Reshaping a minibinder against a DUF4417 protein

A methionine sits near the end of a helix on our target, a greasy side chain with a cysteine and a leucine close by and charged residues all around. The target is a DUF4417 domain-containing protein from a Clostridiales bacterium, possibly just one domain of it, and we approach it with a helical minibinder of 65 residues. Every structure and binding verdict here is a computed prediction, with no affinity experiment behind it.

The target: MNTILAKPKSAKKDVFNSFLVENATYDGEYEIPCLKTGESLPRKVITFSQCVGSKEFDSWVVFYEHDSAFERLWRNPQRYLSILKRFKGIISPDFSLYYDMPLCMQVWNIYKGRALAHWLQENGMDIIPNVRWSDERTFEAACSGIETGKTIAVGTHGCIKTAYGKKIFIEGFDYAINRLKPKNVVVYGRVPDRIFCLARMYRINILYFESKFGLSHKTEAN

The starting binder: MSAFERSRAFLESRGISEEEQEEVFKALTALFIKQAEDEEQAKGMDSDEDFERAFKKVYREKYGR

Backbone model:
């Protein structure tokens, strides 16, 4: 069990953005910041890049886009807080994981997303945790700090094109739903029966959004 | 009605218990993971027709017809 040995709280900003986790608790081997999951479900979504100039405030902000479109949130989170708080909530940031990168860099990207989400939650935003993995080495880290029996989000957009992508998505998703036992899963992208078979068998409520900022869709009879 | 829903309805019509239905769908998921290891088989993973074919295979192996 690790204890927190953080920088003095008087530190304003550092290269690690440690202020994001000043009051965080942590879970798992890699000390991933814990999130509380909001009770509300999204009816509309908008990507971070689109939200900056939008008045679609009844939307949830999502990060299922190229990292370059939302890296500015990591660089200067204070700049975007007032903008983001106008929206109904966020699905936590989806920094990319590449299975052929060193594991520590992958875990760092999981941490970055959770740190931002934790900080936004501390500032009053409703949060749904995004679960992102690369291969089996990141399955547990992807789930660390997330409450069981609540709502999680995953993205299939751009993730299930190749044979390997499909295989690892099914394996990681099976891991996640058994580990977290969610009542609801929000999906950004398609929801093919072959990939979501087990979730449907468990009668998980699945909401999905077309990959172009559409309204939510629900799967038939769970 | 989705391919999943048709398959579950078929099992229910045959009197298959919820516990055995779970075994069937877990076996089906294991088959989908195996199929995803092959590029040709992975091409159909977004379609209902390949779902039903896999379901028939799992059902036949478990119940003998």
């Amino acid at each position: 069990m690790n204890t927190i040995l953080a920088k003095p709280k008087s530190a304003k900003k550092d290269v690690f953005n440690s202020f994001l986790v000043e009051n965080a608790t942590y879970d798992g081997e890699y000390e991933i910041p814990c999130l509380k999951t909001g009770e509300s479900l999204p009816r509309k979504v908008i990507t971070f890049s689109q939200c900056v100039g939008s008045k679609e405030f009844d939307s949830w902000v999502v990060f299922y886009e190229h990292d370059s479109a939302f890296e500015r949130l990591w660089r200067n989170p204070q700049r975007y807080l007032s903008i983001l708080k106008r929206f109904k909530g966020i699905i936590s940031p989806d920094f990319s994981l590449y299975y052929d990168m060193p594991l520590c860099m992958q875990v760092w990207n999981i941490y970055k997303g959770r740190a931002l989400a934790h900080w936004l939650q501390e500032n009053g935003m409703d949060i749904i945790p995004n679960v992102r993995w690369s291969d089996e080495r990141t399955f547990e880290a992807a789930c660390s700090g997330i409450e069981t029996g609540k709502t999680i989000a995953v993205g299939t957009h751009g993730c299930i094109k190749t044979a390997y992508g499909k295989k690892i998505f099914i394996e990681g998703f099976d891991y996640a739903i058994n580990r977290l036992k969610p009542k609801n899963v929000v999906v950004y992208g398609r929801v093919p029966d072959r990939i979501f078979c087990l979730a449907r068998m468990y009668r998980i409520n699945i909401l999905y959004f077309e990959s172009k900022f559409g309204l939510s869709h629900k799967t038939e009879a769970n | 009605m989705s391919a999943f829903e048709r398959s579950r309805a078929f099992l229910e019509s045959r009197g298959i218990s919820e516990e055995e239905q779970e075994e069937v769908f877990k076996a089906l998921t294991a088959l989908f993971i195996k199929q995803a290891e092959d590029e040709e088989q992975a091409k159909g993973m977004d379609s209902d027709e390949d779902f039903e074919r896999a379901f028939k295979k799992v059902y036949r192996e478990k119940y003998g017809r």

The binder's first two helices lie against the target's Cys197 and Met201, and its second helix runs on toward the target's Lys167. A script makes the swaps, and we compare each candidate with the parent, the best design so far.

We begin with F32W/I33Y/M45Q. The binder's Phe32, in helix 2, and Met45, in a loop, both rest on the target's Arg194, while Ile33 lies against the target's Lys167, Ile170 and Glu171. Once these swaps are made, the binder is predicted to grip far more loosely than the parent. No reliable bound structure emerges. Two larger rings may crowd the interface, but the loop also loses a greasy side chain, and we cannot separate the effects.

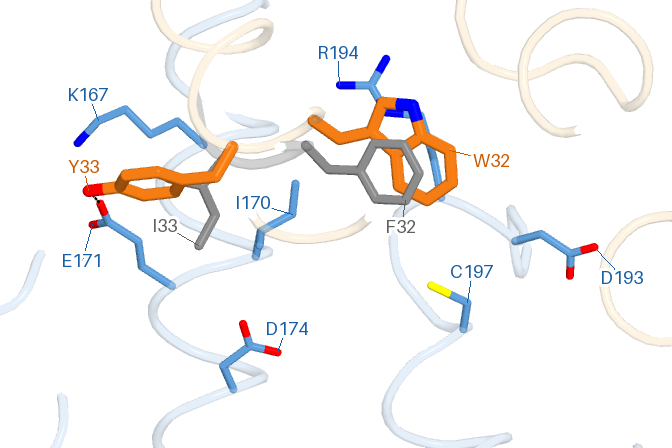
I33Y and F32W near the target's Lys167, Ile170, Glu171 and Arg194, with old side chains gray, new ones orange and target residues blue. Dashes in these pictures mark polar contacts in a single prediction; the text counts only contacts that most of the models share.

Next comes G44L, in helix 3, where the glycine has no lasting contact with the target. Carrying G44L, the binder is predicted to be stronger than the parent. The leucine only grazes the target's Arg194, which explains little. Leucine favors a helix much more than glycine does, so it may steady this segment. This candidate becomes the parent.

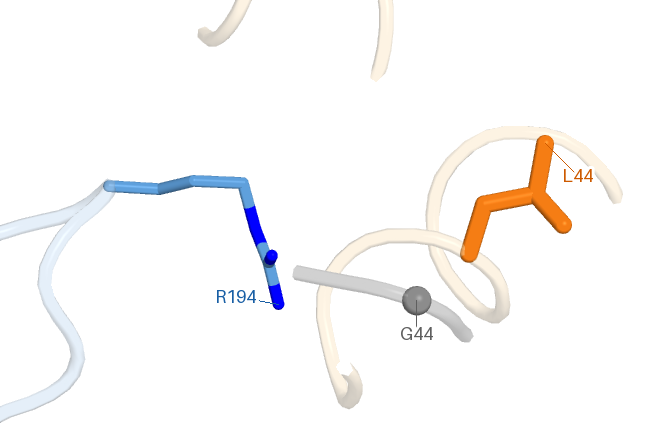
G44L beside the target's Arg194.

Now take S2T/Q35M/Q41E. Near the binder's amino terminus, Ser2 brushes the target's Asp193 and Arg200. Gln35 in helix 2 skims the target's Arg194, and Gln41 in helix 3 holds no contact. The short version: likely better binding, by prediction. Thr2 still brushes Asp193, and the other two have no regular partner. Elsewhere, the binder's Gln21, Glu22 and Lys26 settle onto the target's Met201, Tyr202 and Leu198 respectively, although Glu22 leaves Met201 and the binder's Ser47 loses a backbone hydrogen bond to Arg194. Helix 2 may simply be seated better. All three swaps go forward, with none singled out.

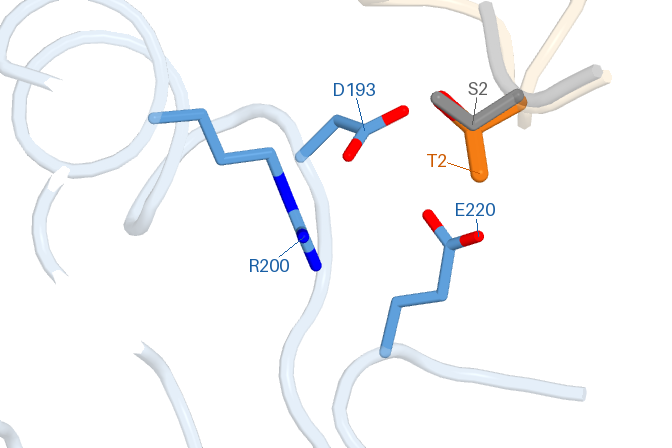
S2T with the target's Asp193, Arg200 and Glu220.

K26M changes the helix 2 lysine that now leans on the target's Leu198. In silico, it should lower affinity. The methionine hardly reaches Leu198, and the binder's Gln21 and Glu22 slip off the target's Met201 and Tyr202. New hydrogen bonds from the binder's Arg8 to the target's backbone apparently do not compensate. Perhaps this position wants a polar tip, even beside a leucine.

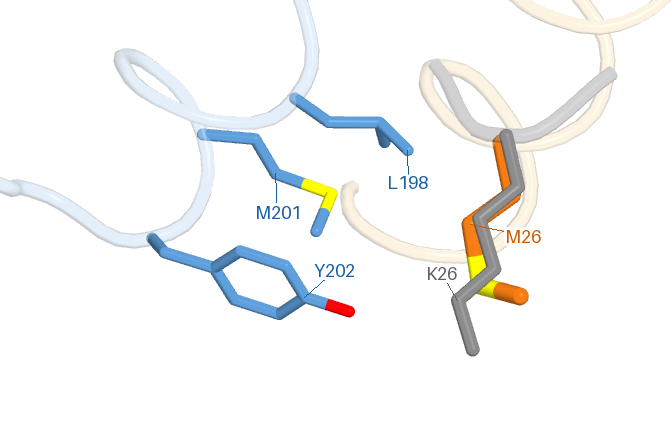
K26M with the target's Leu198, Met201 and Tyr202.

Consider F4I/E39Y. The binder's Phe4, in helix 1, makes a backbone hydrogen bond to the target's Asp193 and nestles against that residue, Cys197, Arg200 and Met201. Glu39, in helix 3, just grazes the target's Ala163. Once both are swapped, the modelled grip is far looser, and the binder finds no convincing placement. I suspect that a short, branched isoleucine cannot cover what the ring covers, though the tyrosine may contribute.

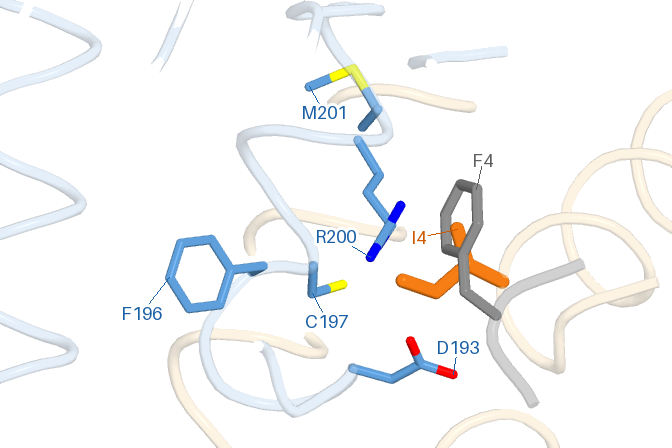
F4I among the target's Asp193, Phe196, Cys197, Arg200 and Met201.

A3G removes a methyl group next door, at a residue whose backbone also hydrogen bonds to the target's Asp193. Carrying it, the binder is predicted to be weaker. That bond survives, but the binder's Gln21 and Lys26 lose their packing, and its Ala42 loses a backbone bond to the target's Lys166. A more flexible start to helix 1 could unsettle the whole fit.

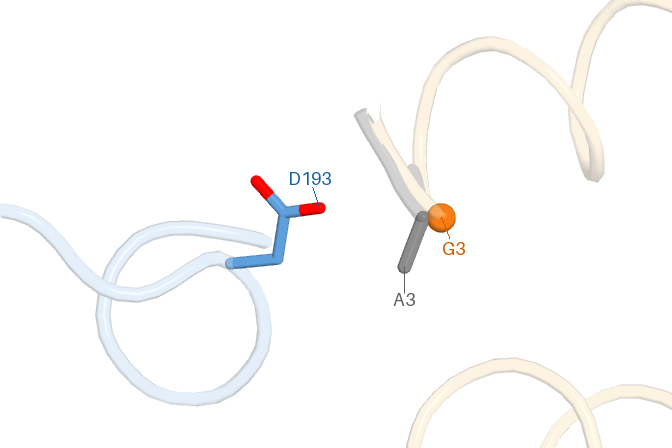
A3G beside the target's Asp193.

On to E18G/A36G/M45L. In helix 2, Glu18 touches the target's Met201 and forms a salt bridge with its Arg203, while Ala36 sits against the target's Lys166 and Lys167. The binder's Met45 now spans Lys166 and Arg194, with a backbone hydrogen bond to the arginine. The short version: much worse predicted binding. Gly18 loses both contacts, Gly36 only skims the surface, and Leu45 keeps Arg194 but gives up Lys166. Two glycines probably also weaken the helix, so there are several possible causes.

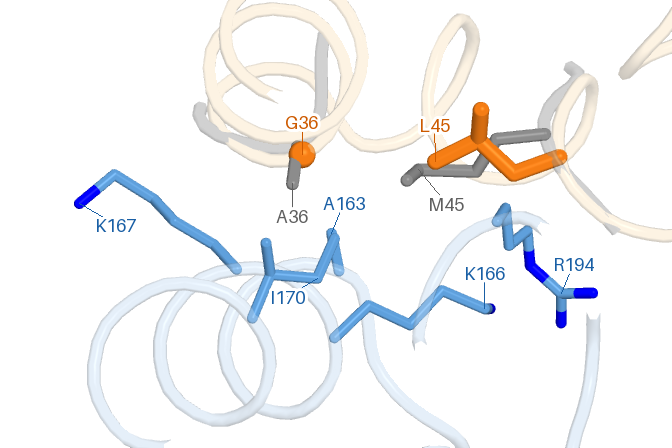
M45L and A36G near the target's Ala163, Lys166, Lys167, Ile170 and Arg194.

A3P/A42E/F51R touches three helices. The binder's Ala3 has its backbone bond to the target's Asp193, and Ala42 rests on the target's Ala163 while its backbone bonds to Lys166. Phe51, in helix 4, covers the target's Asp193, Arg194 and Cys197. In silico, the trio should lower affinity sharply, and no trustworthy complex forms. Proline has no amide hydrogen to donate, glutamate needs more room than alanine, and the new arginine would face the target's Arg194. Any of these could matter.

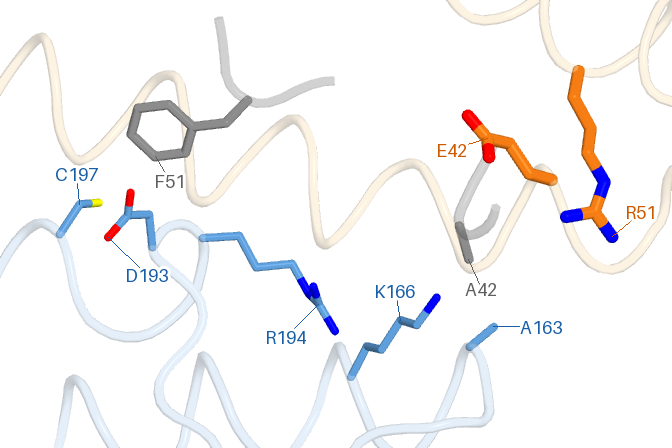
F51R and A42E, laid onto the earlier design's pose, near the target's Ala163, Lys166, Asp193, Arg194 and Cys197.

With F25M/A42I we change the alanine beside the target's Ala163 again, along with Phe25, a helix 2 ring lying on the target's Cys197 and Met201. Once these swaps are in, we expect a far looser grip. Met25 keeps Met201 but loses Cys197. Ile42 adds packing on the target's Lys166, yet the binder's Ala36 and Met45 both lose that lysine. Plausibly one swap underfills its space while the other displaces its neighbors.

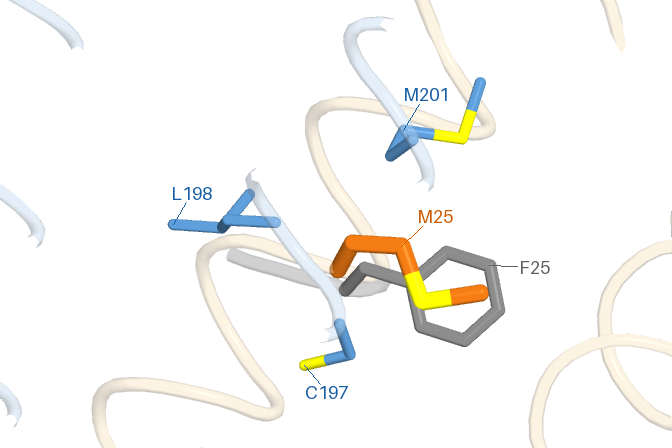
F25M with the target's Cys197, Leu198 and Met201.

E18Q/E22K/E39N replaces three binder glutamates. Glu18 touches the target's Met201 and pairs with Arg203, Glu22 packs against and hydrogen bonds to the target's Tyr202, and Glu39 grazes the target's Ala163. Carrying all three swaps, the binder is predicted to be much weaker. Gln18 has no salt bridge, Lys22 moves to Met201, and Asn39 settles on Ala163. The binder's Phe25 also comes off the target's Cys197. Shedding so much negative charge probably suits this lysine- and arginine-rich site poorly.

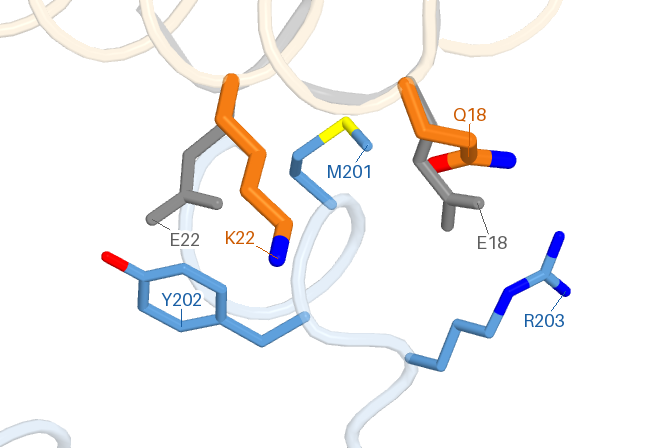
E22K and E18Q with the target's Met201, Tyr202 and Arg203.

F25W, on its own, enlarges the ring over the target's Cys197 and Met201. The short version: likely worse binding in the model. Tryptophan keeps both contacts, but the binder's Gln21 leaves Met201, and its Glu22 trades the target's Tyr202 for Met201. The extra bulk seems to shift helix 2, and new backbone hydrogen bonds elsewhere do not make up for it.

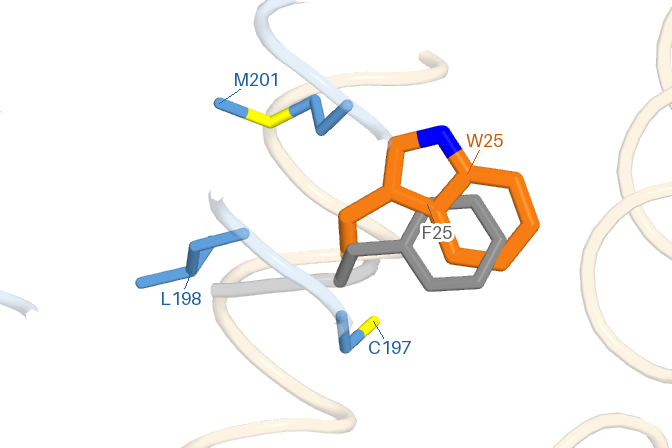
F25W over the target's Cys197, Leu198 and Met201.

Then there is E22V/E37G/M45L. The binder's Glu22 holds the target's Tyr202, Glu37 in helix 2 lies along the target's Lys167, and Met45 spans the target's Lys166 and Arg194. In silico, this set should reduce affinity. Val22 moves to Met201, Gly37 scarcely meets Lys167, and Leu45 retains only the backbone bond to Arg194. The binder's Thr29 also loses the target's Leu198. Shorter side chains likely cost contact at all three places.

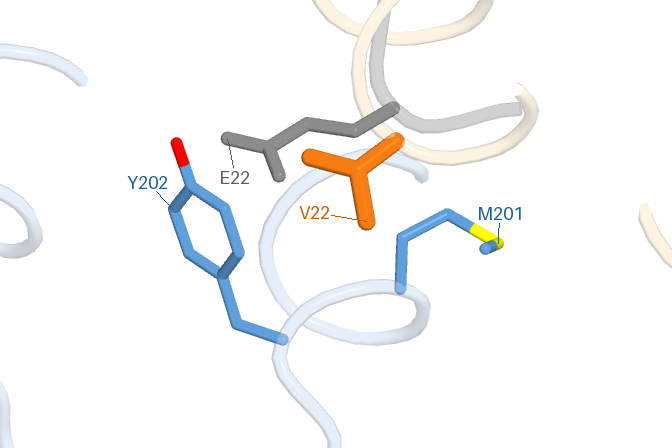
E22V with the target's Met201 and Tyr202.

In F25W/K26R/F51L, the outgoing residues are Phe25 on the target's Cys197 and Met201, Lys26 on its Leu198, and Phe51 on its Asp193, Arg194 and Cys197. Once they are replaced, the computed grip is far looser. Trp25 keeps its partners, and Arg26 gains a salt bridge to the target's Asp174 and hydrogen bonds to Asn178 and Tyr202. But Leu51 makes only glancing contact, and the binder's Ala3 and Phe4 lose their backbone bonds to Asp193. The drop exceeds that of F25W alone, and I suspect the missing ring at 51, although Arg26 is not tested separately.

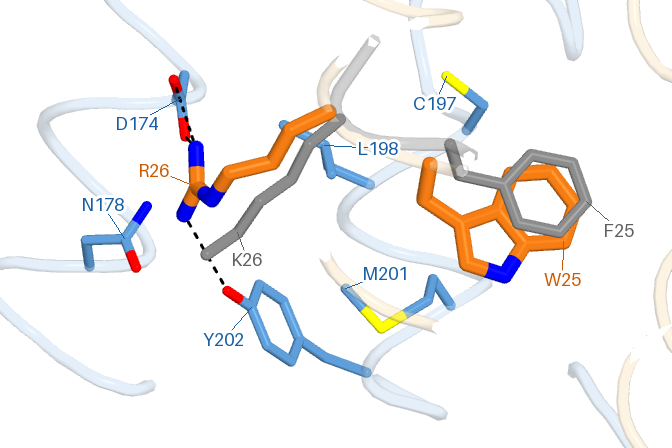
K26R and F25W with the target's Asp174, Asn178, Cys197, Leu198, Met201 and Tyr202.

K26Q/E39D revisits the lysine on the target's Leu198 and the glutamate grazing its Ala163. Carrying this pair, the binder is predicted to be about as strong as the parent. Gln26 keeps Leu198 and hydrogen bonds to the target's Tyr202, while the binder's Glu22 loses its own bond there. Asp39 still only grazes Ala163. It looks like an even trade, and the parent stays.

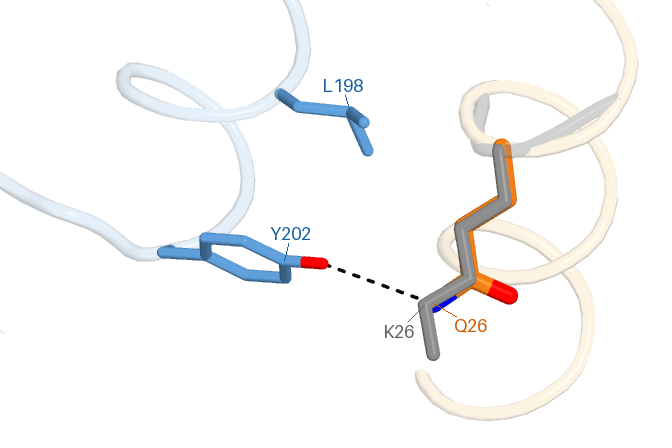
K26Q with the target's Leu198 and Tyr202.

F25N/D38E changes the ring on the target's Cys197 and Met201, plus a loop aspartate that brushes the target's Ala163. The short version: binding is expected to be far worse, and no dependable pose appears. D38E is chemically mild, so the likelier cause is a small polar amide facing a greasy patch.

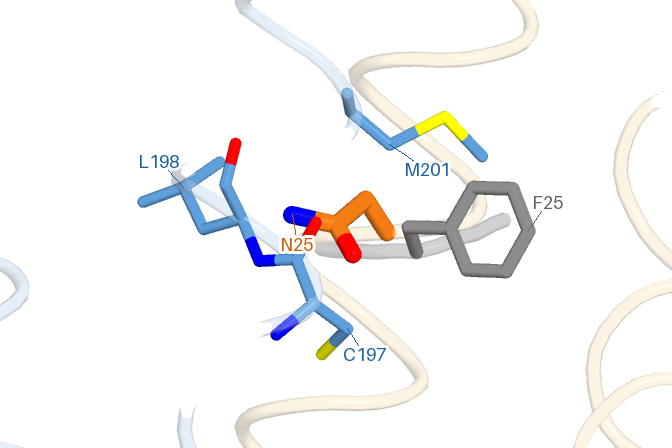
F25N with the target's Cys197, Leu198 and Met201.

E37R reverses the charge of the binder residue lying along the target's Lys167. In silico, affinity should fall. The arginine still packs there, but now puts positive beside positive, and the binder's Ile33 and Ala36 lose the target's Lys167 and Lys166 respectively. Repulsion is the natural reading.

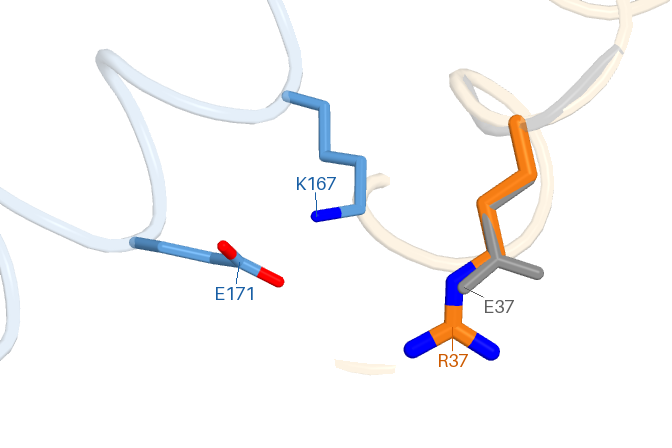
E37R with the target's Lys167 and Glu171.

R8K/K57R exchanges two basic residues. Arg8, in helix 1, sits close to the like charge of the target's Arg203, and Lys57, in helix 4, has no regular target contact. Once both swaps are made, the binder is predicted to grip more tightly. Lys8 remains near Arg203 but now packs against the target's Met201, while Arg57 stays clear of the target. The binder's Phe25 gains the target's Leu198, though Glu22 loses its hydrogen bond to Tyr202. Fuller coverage of the greasy patch may explain the gain, and the pair goes forward together.

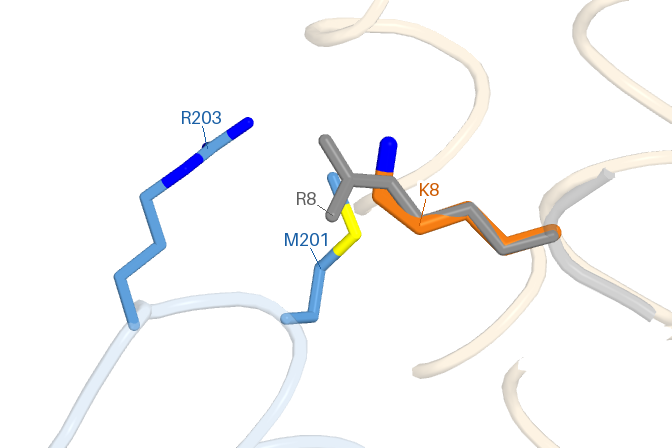
R8K with the target's Met201 and Arg203.

M45E puts an acid in place of the loop methionine that spans the target's Lys166 and Arg194 and bonds to the arginine through its backbone. Carrying it, the binder is predicted to be far weaker than the parent. Despite the opposite charges, the glutamate only skims Arg194, and the binder's Phe4 and Phe25 lose packing on the target's Asp193 and Leu198. The methionine probably serves by lying along the hydrocarbon stems of the two basic residues.

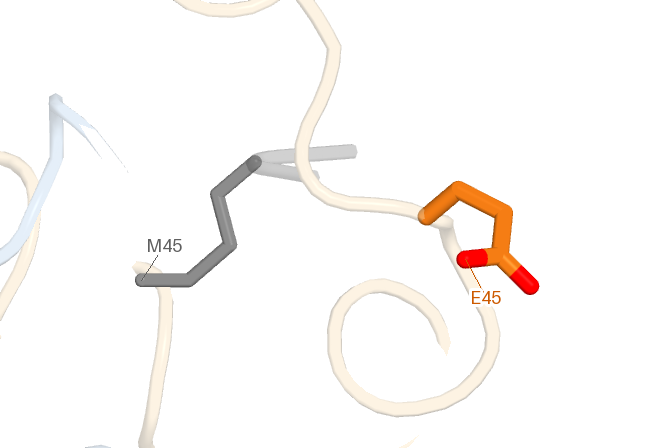
M45E, with the old binder laid onto the new pose and no target residue close enough to be drawn.

The best design overall is therefore the R8K/K57R candidate, which carries S2T/R8K/Q35M/Q41E/G44L/K57R. It is predicted to bind far better than the start, with a confidently modelled interface.

Its sequence: MTAFERSKAFLESRGISEEEQEEVFKALTALFIKMAEDEEEAKLMDSDEDFERAFKRVYREKYGR

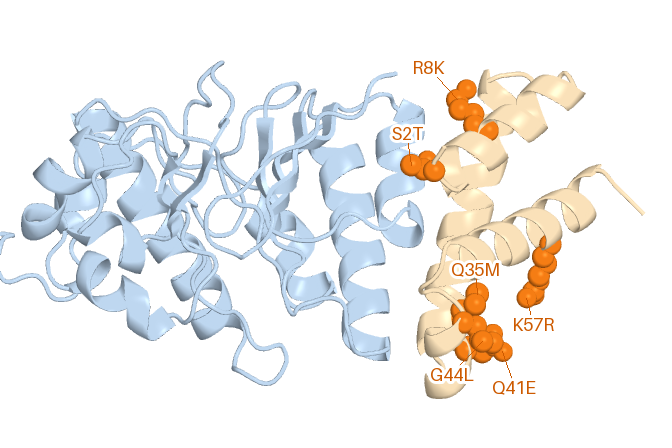
The whole final complex, with the target pale blue, the binder pale orange and side chains that differ from the start as orange spheres.

So what does this target want? The predictions favor phenylalanines at binder positions 4, 25 and 51, gathered around the target's Cys197 and reaching its Arg194, Leu198 and Met201. Only position 25 is changed alone, and there a larger ring is a setback. They favor methionine at 45, across the target's Lys166 and Arg194, and leaving the binder's Phe32, Ile33, Ala36 and Ala42 in place, though those four are only tested in combinations.

Around the rim, they favor binder glutamates at 18, 22 and 37, facing the target's Arg203, Tyr202 and Lys167, along with lysine at 8 and a long, polar-tipped residue at 26. Helix-friendly residues do better than glycine at 3 and 44. They argue against putting glycine into the helices, shrinking the central rings, setting a positive charge beside the target's Lys167, or replacing greasy packing with a charge just because an opposite charge lies nearby.